The target is a thioredoxin family protein from Gemmatimonadota, or possibly one domain of it.

Target sequence: MQDRYQSAPTLREMIAGAQTNPALWASIRERATVSDDAVRRVEQLGGHWHLLVISADWCIDSMSLVPYLDALAERAGNLDLRIVDRDQNLDLMDAHLSPTGKRAIPVVVVYDEQFEDRGMWGSRPKALQDFIDGEGKTLPKDELMKAKRRWYSTDKGRSTVEEVIALLERVAAETPAHS

The binder is a nanobody (VHH). Residues are numbered sequentially along each chain, not by an antibody scheme.

Starting design: DVQLVESGGGLVQAGGSLRVSCAASGRTSSIHVMGWFRQAPGKEREFVAAIDVFFGDTYYADSVKGRFTISRDSAKNTVYLQMNSLKPEDTAVYYCAAATFFDYDLIEKESGYDYWGQGTQVTVSS

A model of the two together, with the target as the first chain:
């Protein structure tokens, strides 16, 4: 896993090769901010954590949330992030299926300093998923997609960053197998 | 930087139609949203319509829905506002605006826009 992770693109490298909306990806990343408290919470965990994102450049959810996780990783001294294409990494994707057994993206896989798989997050913040599964089911597809974009724009990455930090806090408190 | 130049304003009778346009130049690749605001004499400048450059989603003030249509020619970096069924209360200076960051909360607010044109007068006679 270590060699594969270290060979995976950074977000900057993925955007440079993106076929779908590279300018929008770049603009969201450039403006993405995270709170000082979020950075402090990650640094207080100790150790070093690796986030592997399984995604695609066409994925609206990924475009809306990964830039904020990258901004967190840039500021926290003990966190980094890499991103890979789902369809070119089906072995990783199939190890991280949704609860209903689907190849849902994005997935954020958490590796510890020994590159042991400690857990995963995805594919959307809970509040957004609850909207989609409830009120959103009555919307035409185009209206639902517009509502999702509005939700992410208003949230400004806050829900995603909080949920990923909460995962990191839970896994950091756990003793890894064979360690 | 971005420059915005409006054109197509003028005098029109109530019930008539008019099309205004806004050409963008300079660092146009930085533009995420183009929109129109208007200011009638003695009133605050108000939102009219906007369009994003990535998905083509359109946004309208309630007062113009069904009468005005915003569209974009991406090849020319130009937006158009087709104004139909014009009323005297549509009389205003129409300002083109551009945003370099797409924020849904700010799409109907002046504070969401980084660049502004000089405006074009639209006068609707009764």
């Amino acid at each position: 896993m270590q060699d594969r992770y270290q060979s995976a693109p950074t977000l900057r490298e993925m955007i440079a090769g993106a076929q779908t909306n590279p300018a929008l990806w770049a603009s969201i990343r450039e403006r993405a901010t995270v709170s000082d408290d979020a950075v402090r919470r990650v640094e207080q965990l100790g150790g070093h954590w690796h986030l592997l994102v399984i995604s695609a450049d066409w994925c609206i959810d990924s475009m809306s949330l990964v830039p904020y996780l990258d901004a967190l990783a840039e500021r926290a001294g003990n966190l980094d992030l890499r991103i890979v294409d789902r369809d070119q990494n089906l072995d990783l994707m199939d190890a991280h299926l949704s609860p209903t057994g689907k190849r849902a993206i994005p997935v954020v896989v958490v590796y510890d300093e020994q590159f042991e798989d400690r857990g995963m997050w995805g594919s959307r913040p809970k509040a957004l998923q609850d909207f989609i599964d409830g009120e959103g089911k009555t919307l035409p597809k185009d209206e639902l997609m517009k509502a999702k974009r509005r939700w992410y724009s208003t949230d400004k990455g806050r829900s995603t960053v909080e949920e990923v930090i909460a995962l990191l806090e839970r896994v950091a408190a756990e003793t890894p197998a064979h360690s | 930087d971005v420059q915005l130049v409006e054109s197509g304003g003028g005098l029109v009778q109530a019930g008539g139609s008019l099309r205004v346009s806004c050409a963008a130049s300079g660092r146009t690749s930085s533009i995420h949203v183009m929109g129109w605001f208007r200011q009638a004499p003695g009133k605050e400048r108000e939102f009219v319509a906007a369009i994003d450059v990535f998905f083509g989603d359109t946004y309208y003030a309630d007062s113009v829905k069904g009468r005005f249509t915003i569209s974009r020619d991406s090849a020319k970096n130009t937006v158009y506002l087709q104004m139909n069924s014009l009323k005297p209360e549509d009389t205003a200076v129409y300002y083109c605006a551009a945003a370099t960051f797409f924020d849904y909360d700010l799409i109907e607010k002046e504070s969401g826009y980084d660049y502004w044109g000089q405006g074009t007068q639209v006068t609707v006679s009764s």

The site is largely helical and rich in positive charge. On the target, L24 and I60 offer nonpolar surface, S27 and S153 offer hydrogen bonds, and R31, K146, R149, R150 and the loop residue K156 supply basic side chains. The nanobody meets them with H32 in CDR1, residues from F54 to Y59 in CDR2, and residues from T100 to Y104 in CDR3.

All structures and binding effects here are computed predictions, not experimental findings. Each trial mutates the best design so far, called the incumbent, and is compared with it.

## Trial 1: Y104L

The Y104L variant is predicted to bind less strongly than the incumbent, here the starting design. Y104 in CDR3 lies against the target's R150 and hydrogen-bonds to it, while its backbone bonds to target S153. With leucine, no reliable binding arrangement emerges. A branched side chain may be a poor substitute for a flat ring beside arginine.

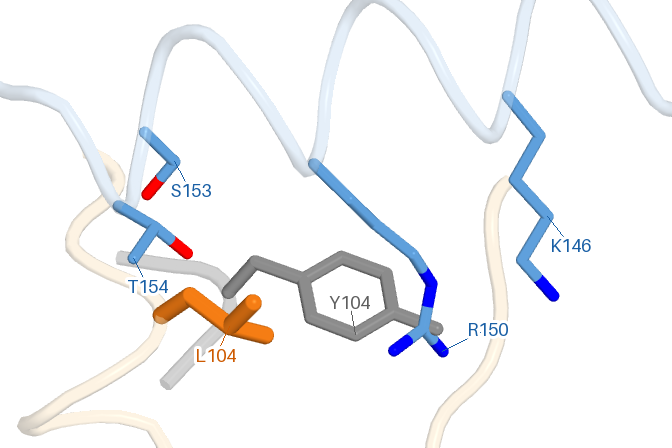
Y104L, with the old side chain in gray, the new one in orange, and target residues K146, R150, S153 and T154 in blue. These views use one predicted model apiece and draw its polar contacts as dashes; the description keeps to bonds found in a majority of the models.

## Trial 2: Y104E

Y104E renders the binder much less potent in the prediction. Glutamate could in principle pair with the target's R150, but tyrosine's contacts give way to a complex too uncertain to describe. Together with leucine, this suggests that the position values an aromatic surface above complementary charge. Y104 stays.

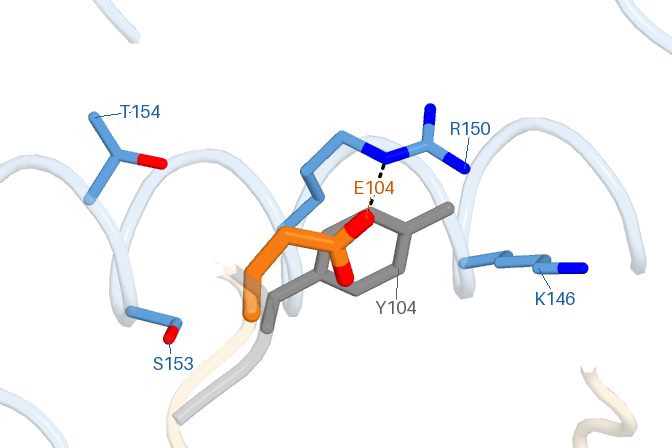
Y104E beside target residues K146, R150, S153 and T154.

## Trial 3: D105S

After D105S, the binder is expected to hold the target more tightly than the incumbent does. D105 in CDR3 only grazes target T154, and serine just brushes S153 and T154. Elsewhere, binder F54, Y59 and F102 gain contact with target N21, R150 and L24, respectively. The smaller, neutral residue may help indirectly, by letting the loops settle differently. This variant becomes the incumbent.

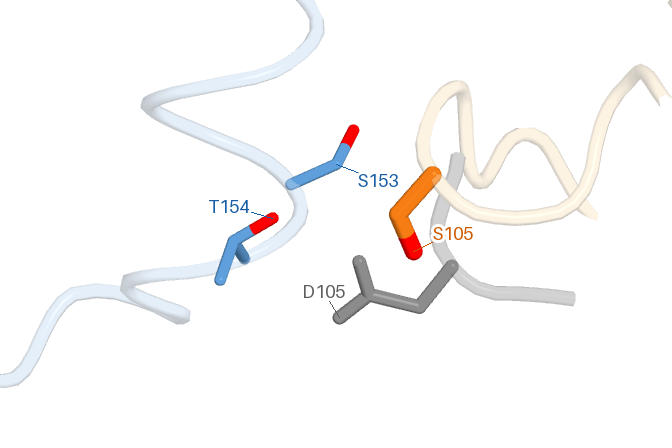
D105S beside target residues S153 and T154.

## Trial 4: F101Y

The F101Y variant seems, in the model, to bind about as strongly as the incumbent. Either ring at this CDR3 position rests against the target's R31, as aromatic groups often do with arginine. The added hydroxyl finds no evident partner, and F101 is retained.

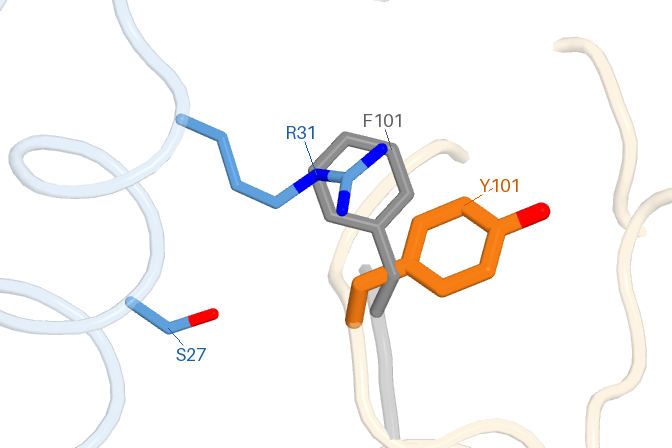
F101Y with target residues S27 and R31.

## Trial 5: Y59R

Y59R is predicted to make the binder far less potent. Y59 in CDR2 leans on the target's K146 and R150, whereas the arginine variant cannot be placed on the target with confidence. Repulsion from those basic side chains is a likely cause. Y59 stays.

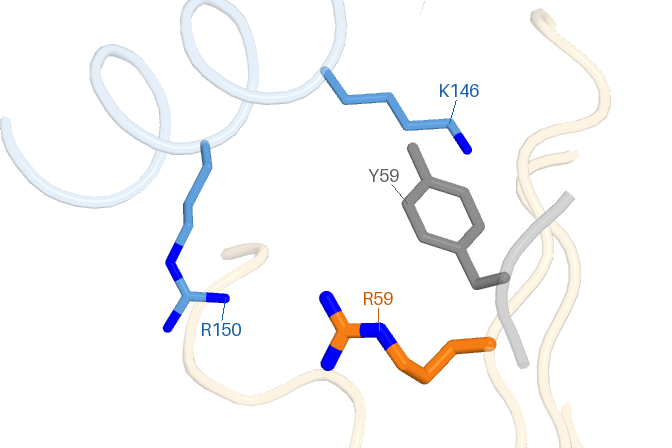
Y59R beside target residues K146 and R150.

## Trial 6: D103V

After D103V, the modelled hold on the target is much looser than the incumbent's. D103 in CDR3 forms a salt bridge with target K156. Valine has no charge to offer the lysine, and the variant's position on the target becomes uncertain. The ion pair probably helps anchor the loop, and D103 is kept.

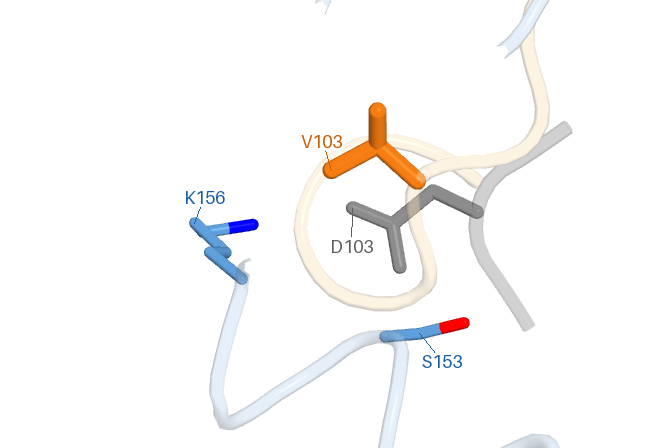
D103V with target residues S153 and K156.

## Trial 7: T58D+Y104F+S105D

The T58D+Y104F+S105D variant is predicted to bind more strongly than the incumbent. In CDR2, D58 keeps threonine's backbone hydrogen bond to target K146 and brings negative charge near it. F104 preserves the contact with target R150 and the backbone bond to S153, though not tyrosine's contact with R149. The restored D105 now sits against target T154.

Binder T100 gains hydrogen bonds to target S27 and R31, and F102 meets target R150, while the contacts that F54, Y59 and F102 gained in trial 3 disappear. No single mutation can be credited, although the hydroxyl at 104 appears dispensable in this setting. All three are carried forward.

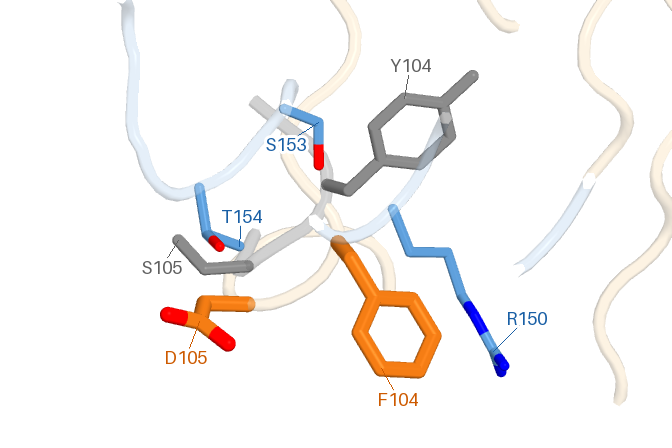
Y104F+S105D, with the old binder superposed on the new pose, beside target residues R150, S153 and T154.

## Trial 8: F54I

F54I renders the binder more potent, by prediction. Both side chains at this CDR2 position contact the target's L24. Elsewhere, binder F104 gains contact with target T154, and T100 loses its hydrogen bond to target R31. The more compact isoleucine may fit the leucine better and ease the seating of CDR3. It joins the incumbent.

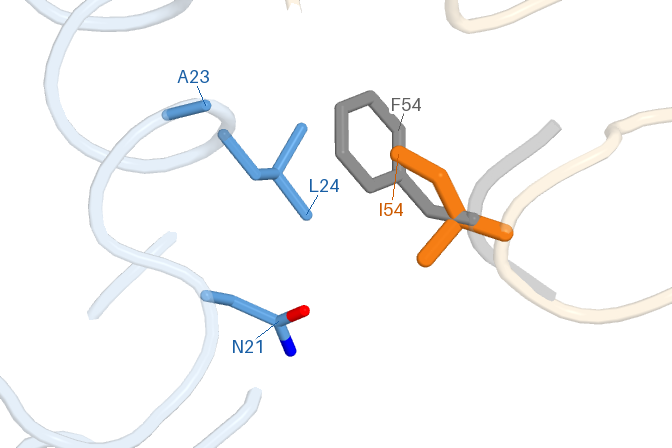
F54I with target residues N21, A23 and L24.

## Trial 9: D114N

After D114N, the binder is expected to hold on about as tightly as the incumbent. Neither aspartate nor asparagine at this CDR3 position touches the target consistently, so the charge probably matters little. Binder F102 loses contact with target R150 at no apparent cost. D114 is retained.

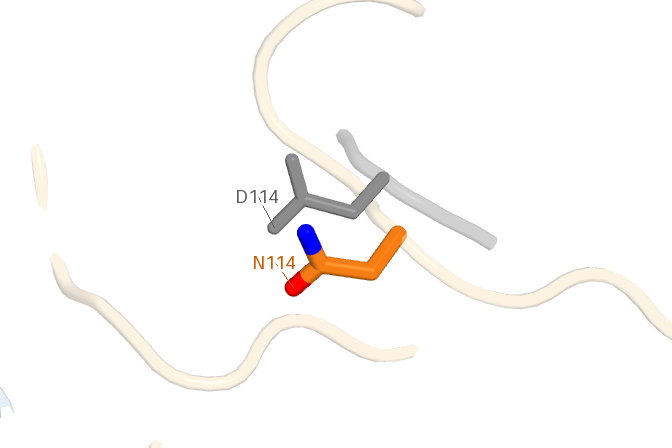
D114N, with no target residue close enough to be drawn.

## Trial 10: Y59E

It seems from the prediction that the Y59E variant binds about as strongly as the incumbent. Tyrosine's contact with target K146 is exchanged for salt bridges to K146 and R150. Binder D58 also pairs with K146, and the F102 backbone bonds to target S153, but H32 parts from target L24 and F102 from target R150.

The new ion pairs may only repay the lost packing and the cost of stripping water from charged groups. Still, an acid is tolerated where arginine was not, which supports the idea of repulsion in trial 5. Y59 stays.

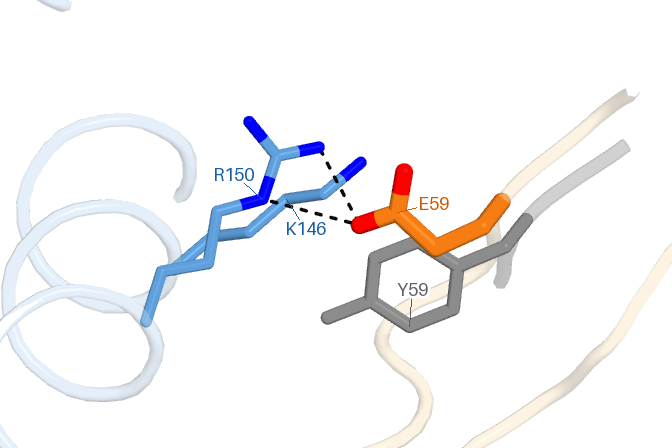
Y59E beside target residues K146 and R150.

## Trial 11: F102V

F102V sharply reduces the binder's predicted potency. In the incumbent, F102 in CDR3 lies against the target's R150 and S153, but valine yields no dependable model of the complex. It is nonpolar too, yet probably too short to fill the space the ring occupies. F102 is kept.

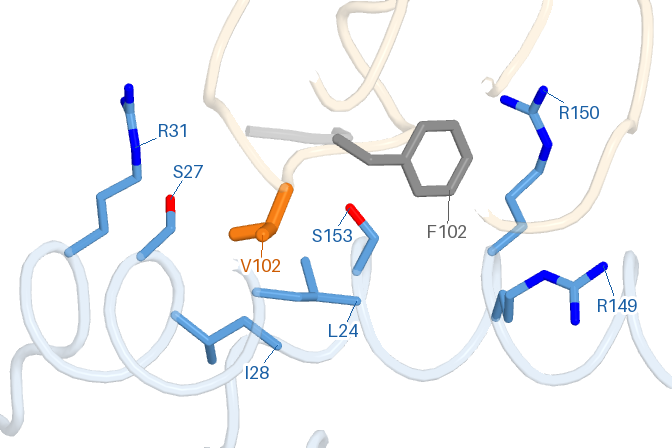
F102V with target residues L24, S27, I28, R31, R149, R150 and S153.

## Trial 12: S29V

After S29V, the binder is predicted to grip the target more tightly than the incumbent does. Serine and valine alike only skim target A23 from CDR1, so the contacts do not explain the gain. Valine may suit the nonpolar alanine better or steady the loop. V29 is carried forward.

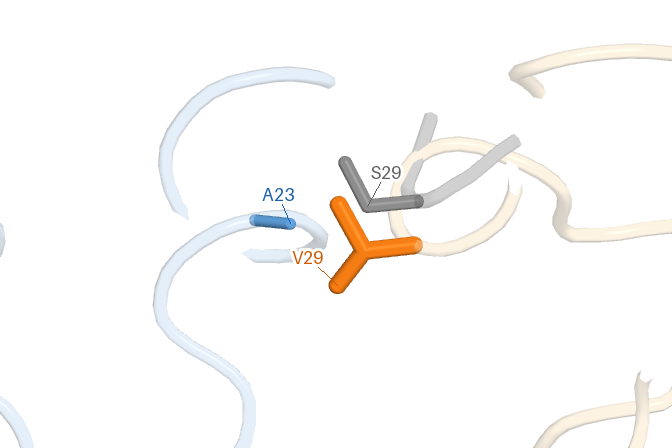
S29V beside target residue A23.

## Trial 13: I54F+D57E+F102I

The I54F+D57E+F102I variant appears in the model to bind far less strongly than the incumbent. F54 spreads across target N21, A23 and L24. E57 in CDR2 keeps aspartate's contact with target K146 and its salt bridge to R149. I102 gives up the ring's contact with target S153 and only just reaches L24.

The binder also moves on the target. Its F104 leaves target R150 and T154 for R149, T100 loses its backbone bond to target S27, and D105 gains a hydrogen bond to T154. This trial cannot apportion the loss among the mutations, and none is kept.

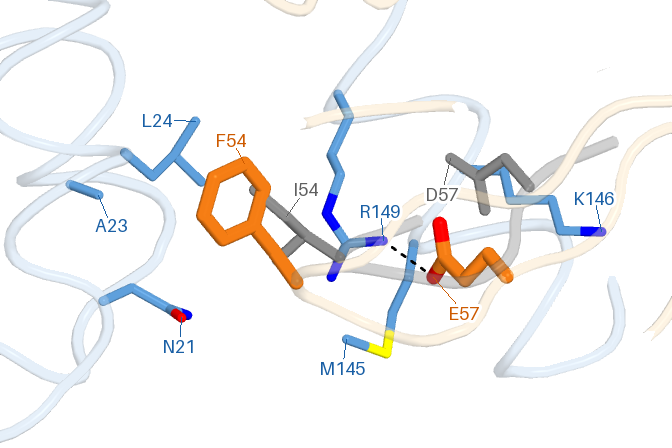
D57E+I54F with target residues N21, A23, L24, M145, K146 and R149.

## Trial 14: D105T

D105T leaves the binder neither more nor less potent in the prediction. Aspartate sits at the fringe of target T154 and K156, while threonine rests more fully on T154. With serine also accepted earlier, this position seems open to several small polar residues, depending on its neighbors. D105 stays.

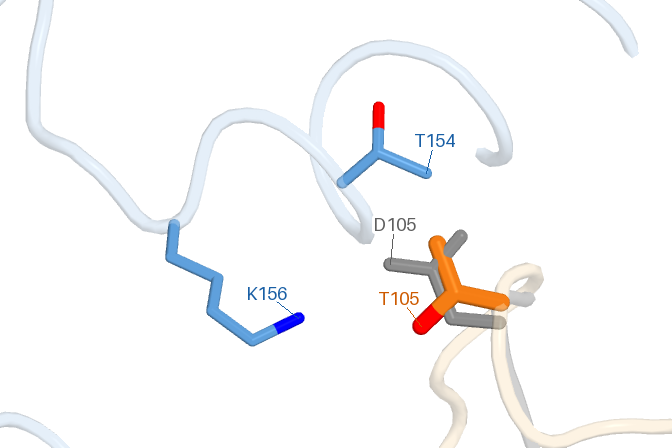
D105T beside target residues T154 and K156.

## Trial 15: F102D

After F102D, the binder is expected to hold on far more loosely than the incumbent. The ring's packing against target S153 is replaced by a backbone hydrogen bond, and binder T100 gains a backbone bond to target R31. However, I54 loses target L24 and F104 loses target T154. Aspartate forms no salt bridge despite the basic surroundings, and polar bonds seem unable to replace the ring. F102 remains.

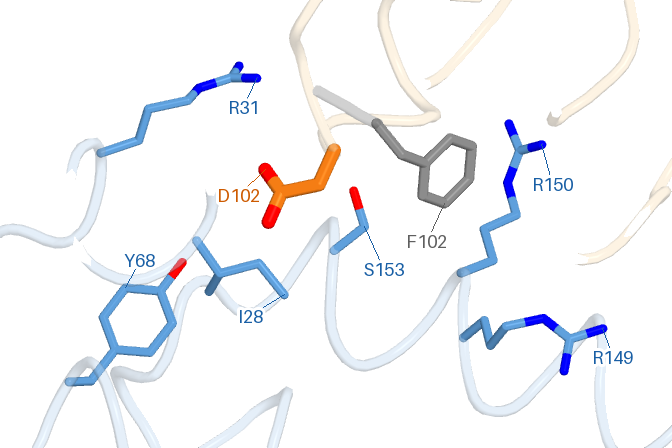
F102D with target residues I28, R31, Y68, R149, R150 and S153.

## Trial 16: I54F

The I54F variant is predicted to bind much less strongly than the incumbent. Phenylalanine still meets target L24, and the F102 backbone gains a bond to target S153, but binder F104 loses the contact with target T154 that arrived with isoleucine. This mirrors trial 8 and suggests that bulk in CDR2 affects how CDR3 sits. The reversal alone could account for the loss in trial 13, although that does not clear the other mutations. I54 stays.

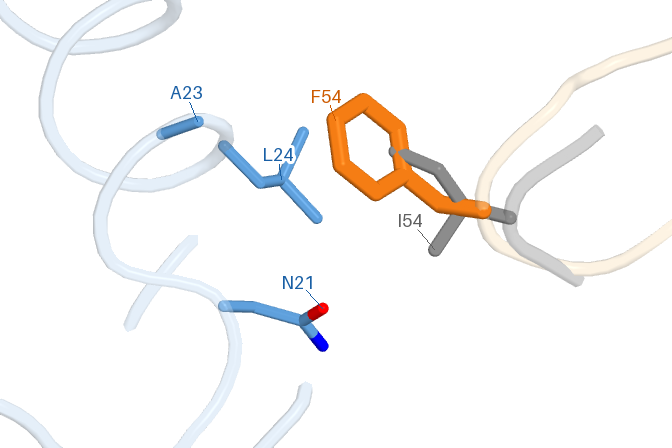
I54F with target residues N21, A23 and L24.

## Trial 17: F102H

F102H renders the binder far less potent in the model. Histidine hydrogen-bonds to target S153 through both backbone and side chain, in place of phenylalanine's packing, while binder Y59 loses contact with target K146. A smaller, polar ring is apparently not enough. Taken with valine and aspartate, this points to a need for both size and nonpolar character, and F102 is retained.

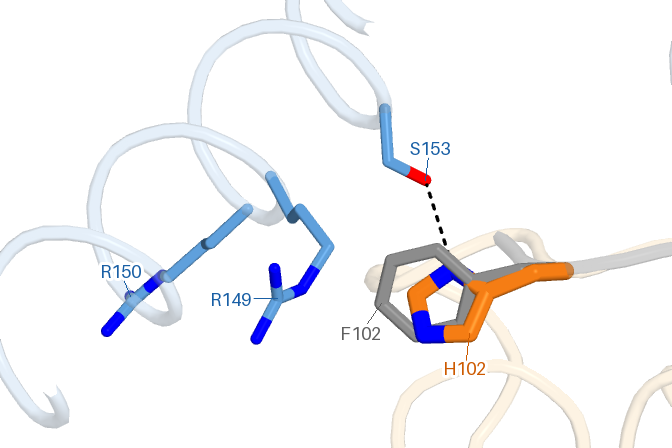
F102H beside target residues R149, R150 and S153.

## Trial 18: D57W

After D57W, the predicted hold is much looser than the incumbent's. Tryptophan lies against target M145, K146 and R149 and hydrogen-bonds to target D142, but it forfeits aspartate's salt bridge to R149. Binder D52 pairs with that arginine instead, while F104 loses target T154. The broader contact seems a poor exchange for a compact, well-placed charge. D57 stays.

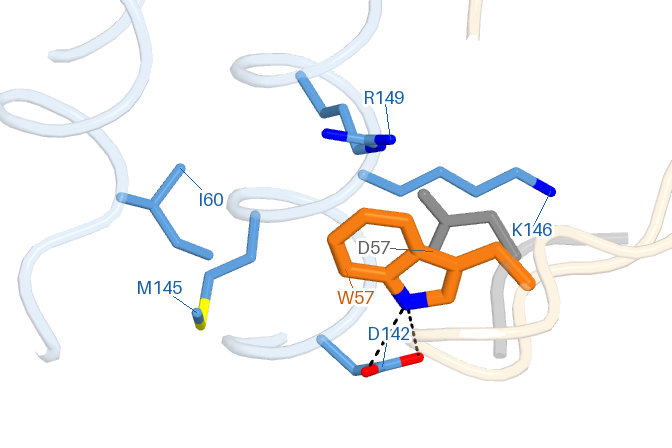
D57W with target residues I60, D142, M145, K146 and R149.

## What the target wants

The best design overall is the incumbent from trial 12, which differs from the start by S29V+F54I+T58D+Y104F. It is predicted to bind far more strongly than the starting design, and its interface is modelled with confidence.

Final design: DVQLVESGGGLVQAGGSLRVSCAASGRTVSIHVMGWFRQAPGKEREFVAAIDVIFGDDYYADSVKGRFTISRDSAKNTVYLQMNSLKPEDTAVYYCAAATFFDFDLIEKESGYDYWGQGTQVTVSS

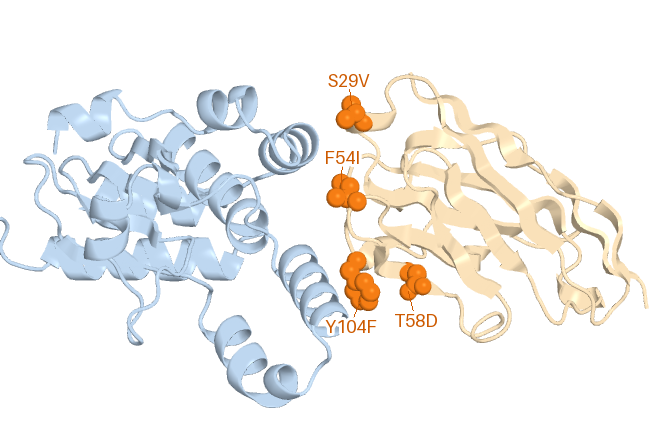
The final complex, with the target in pale blue, the binder in pale orange, and side chains that differ from the start as orange spheres.

The predictions favor aromatic rings in CDR3, flanked by well-placed acids. Binder position 102 prefers phenylalanine against target S153. Position 104 wants phenylalanine or tyrosine against target R150, and 101 accepts either against target R31. Aspartates at 57 and 103 pair with target R149 and K156. D58 pairs with target K146 in the final model, although its contribution was never isolated.

Beside target L24, isoleucine is favored over phenylalanine at binder position 54, and valine is favored over serine at 29, near target A23. Binder F55 covers target L24, I60 and R149, H32 touches L24, and the T100 backbone bonds to target S27, but none of these was varied. Position 59 takes tyrosine or glutamate, 105 accepts small polar residues, and 114 does without its charge.

The changes to avoid, on these predictions, are a positive charge at 59, nonpolar replacements for the acids at 57 and 103, and smaller or more polar substitutes for F102. Basic as this site is, an acid is no replacement for the rings at 102 and 104.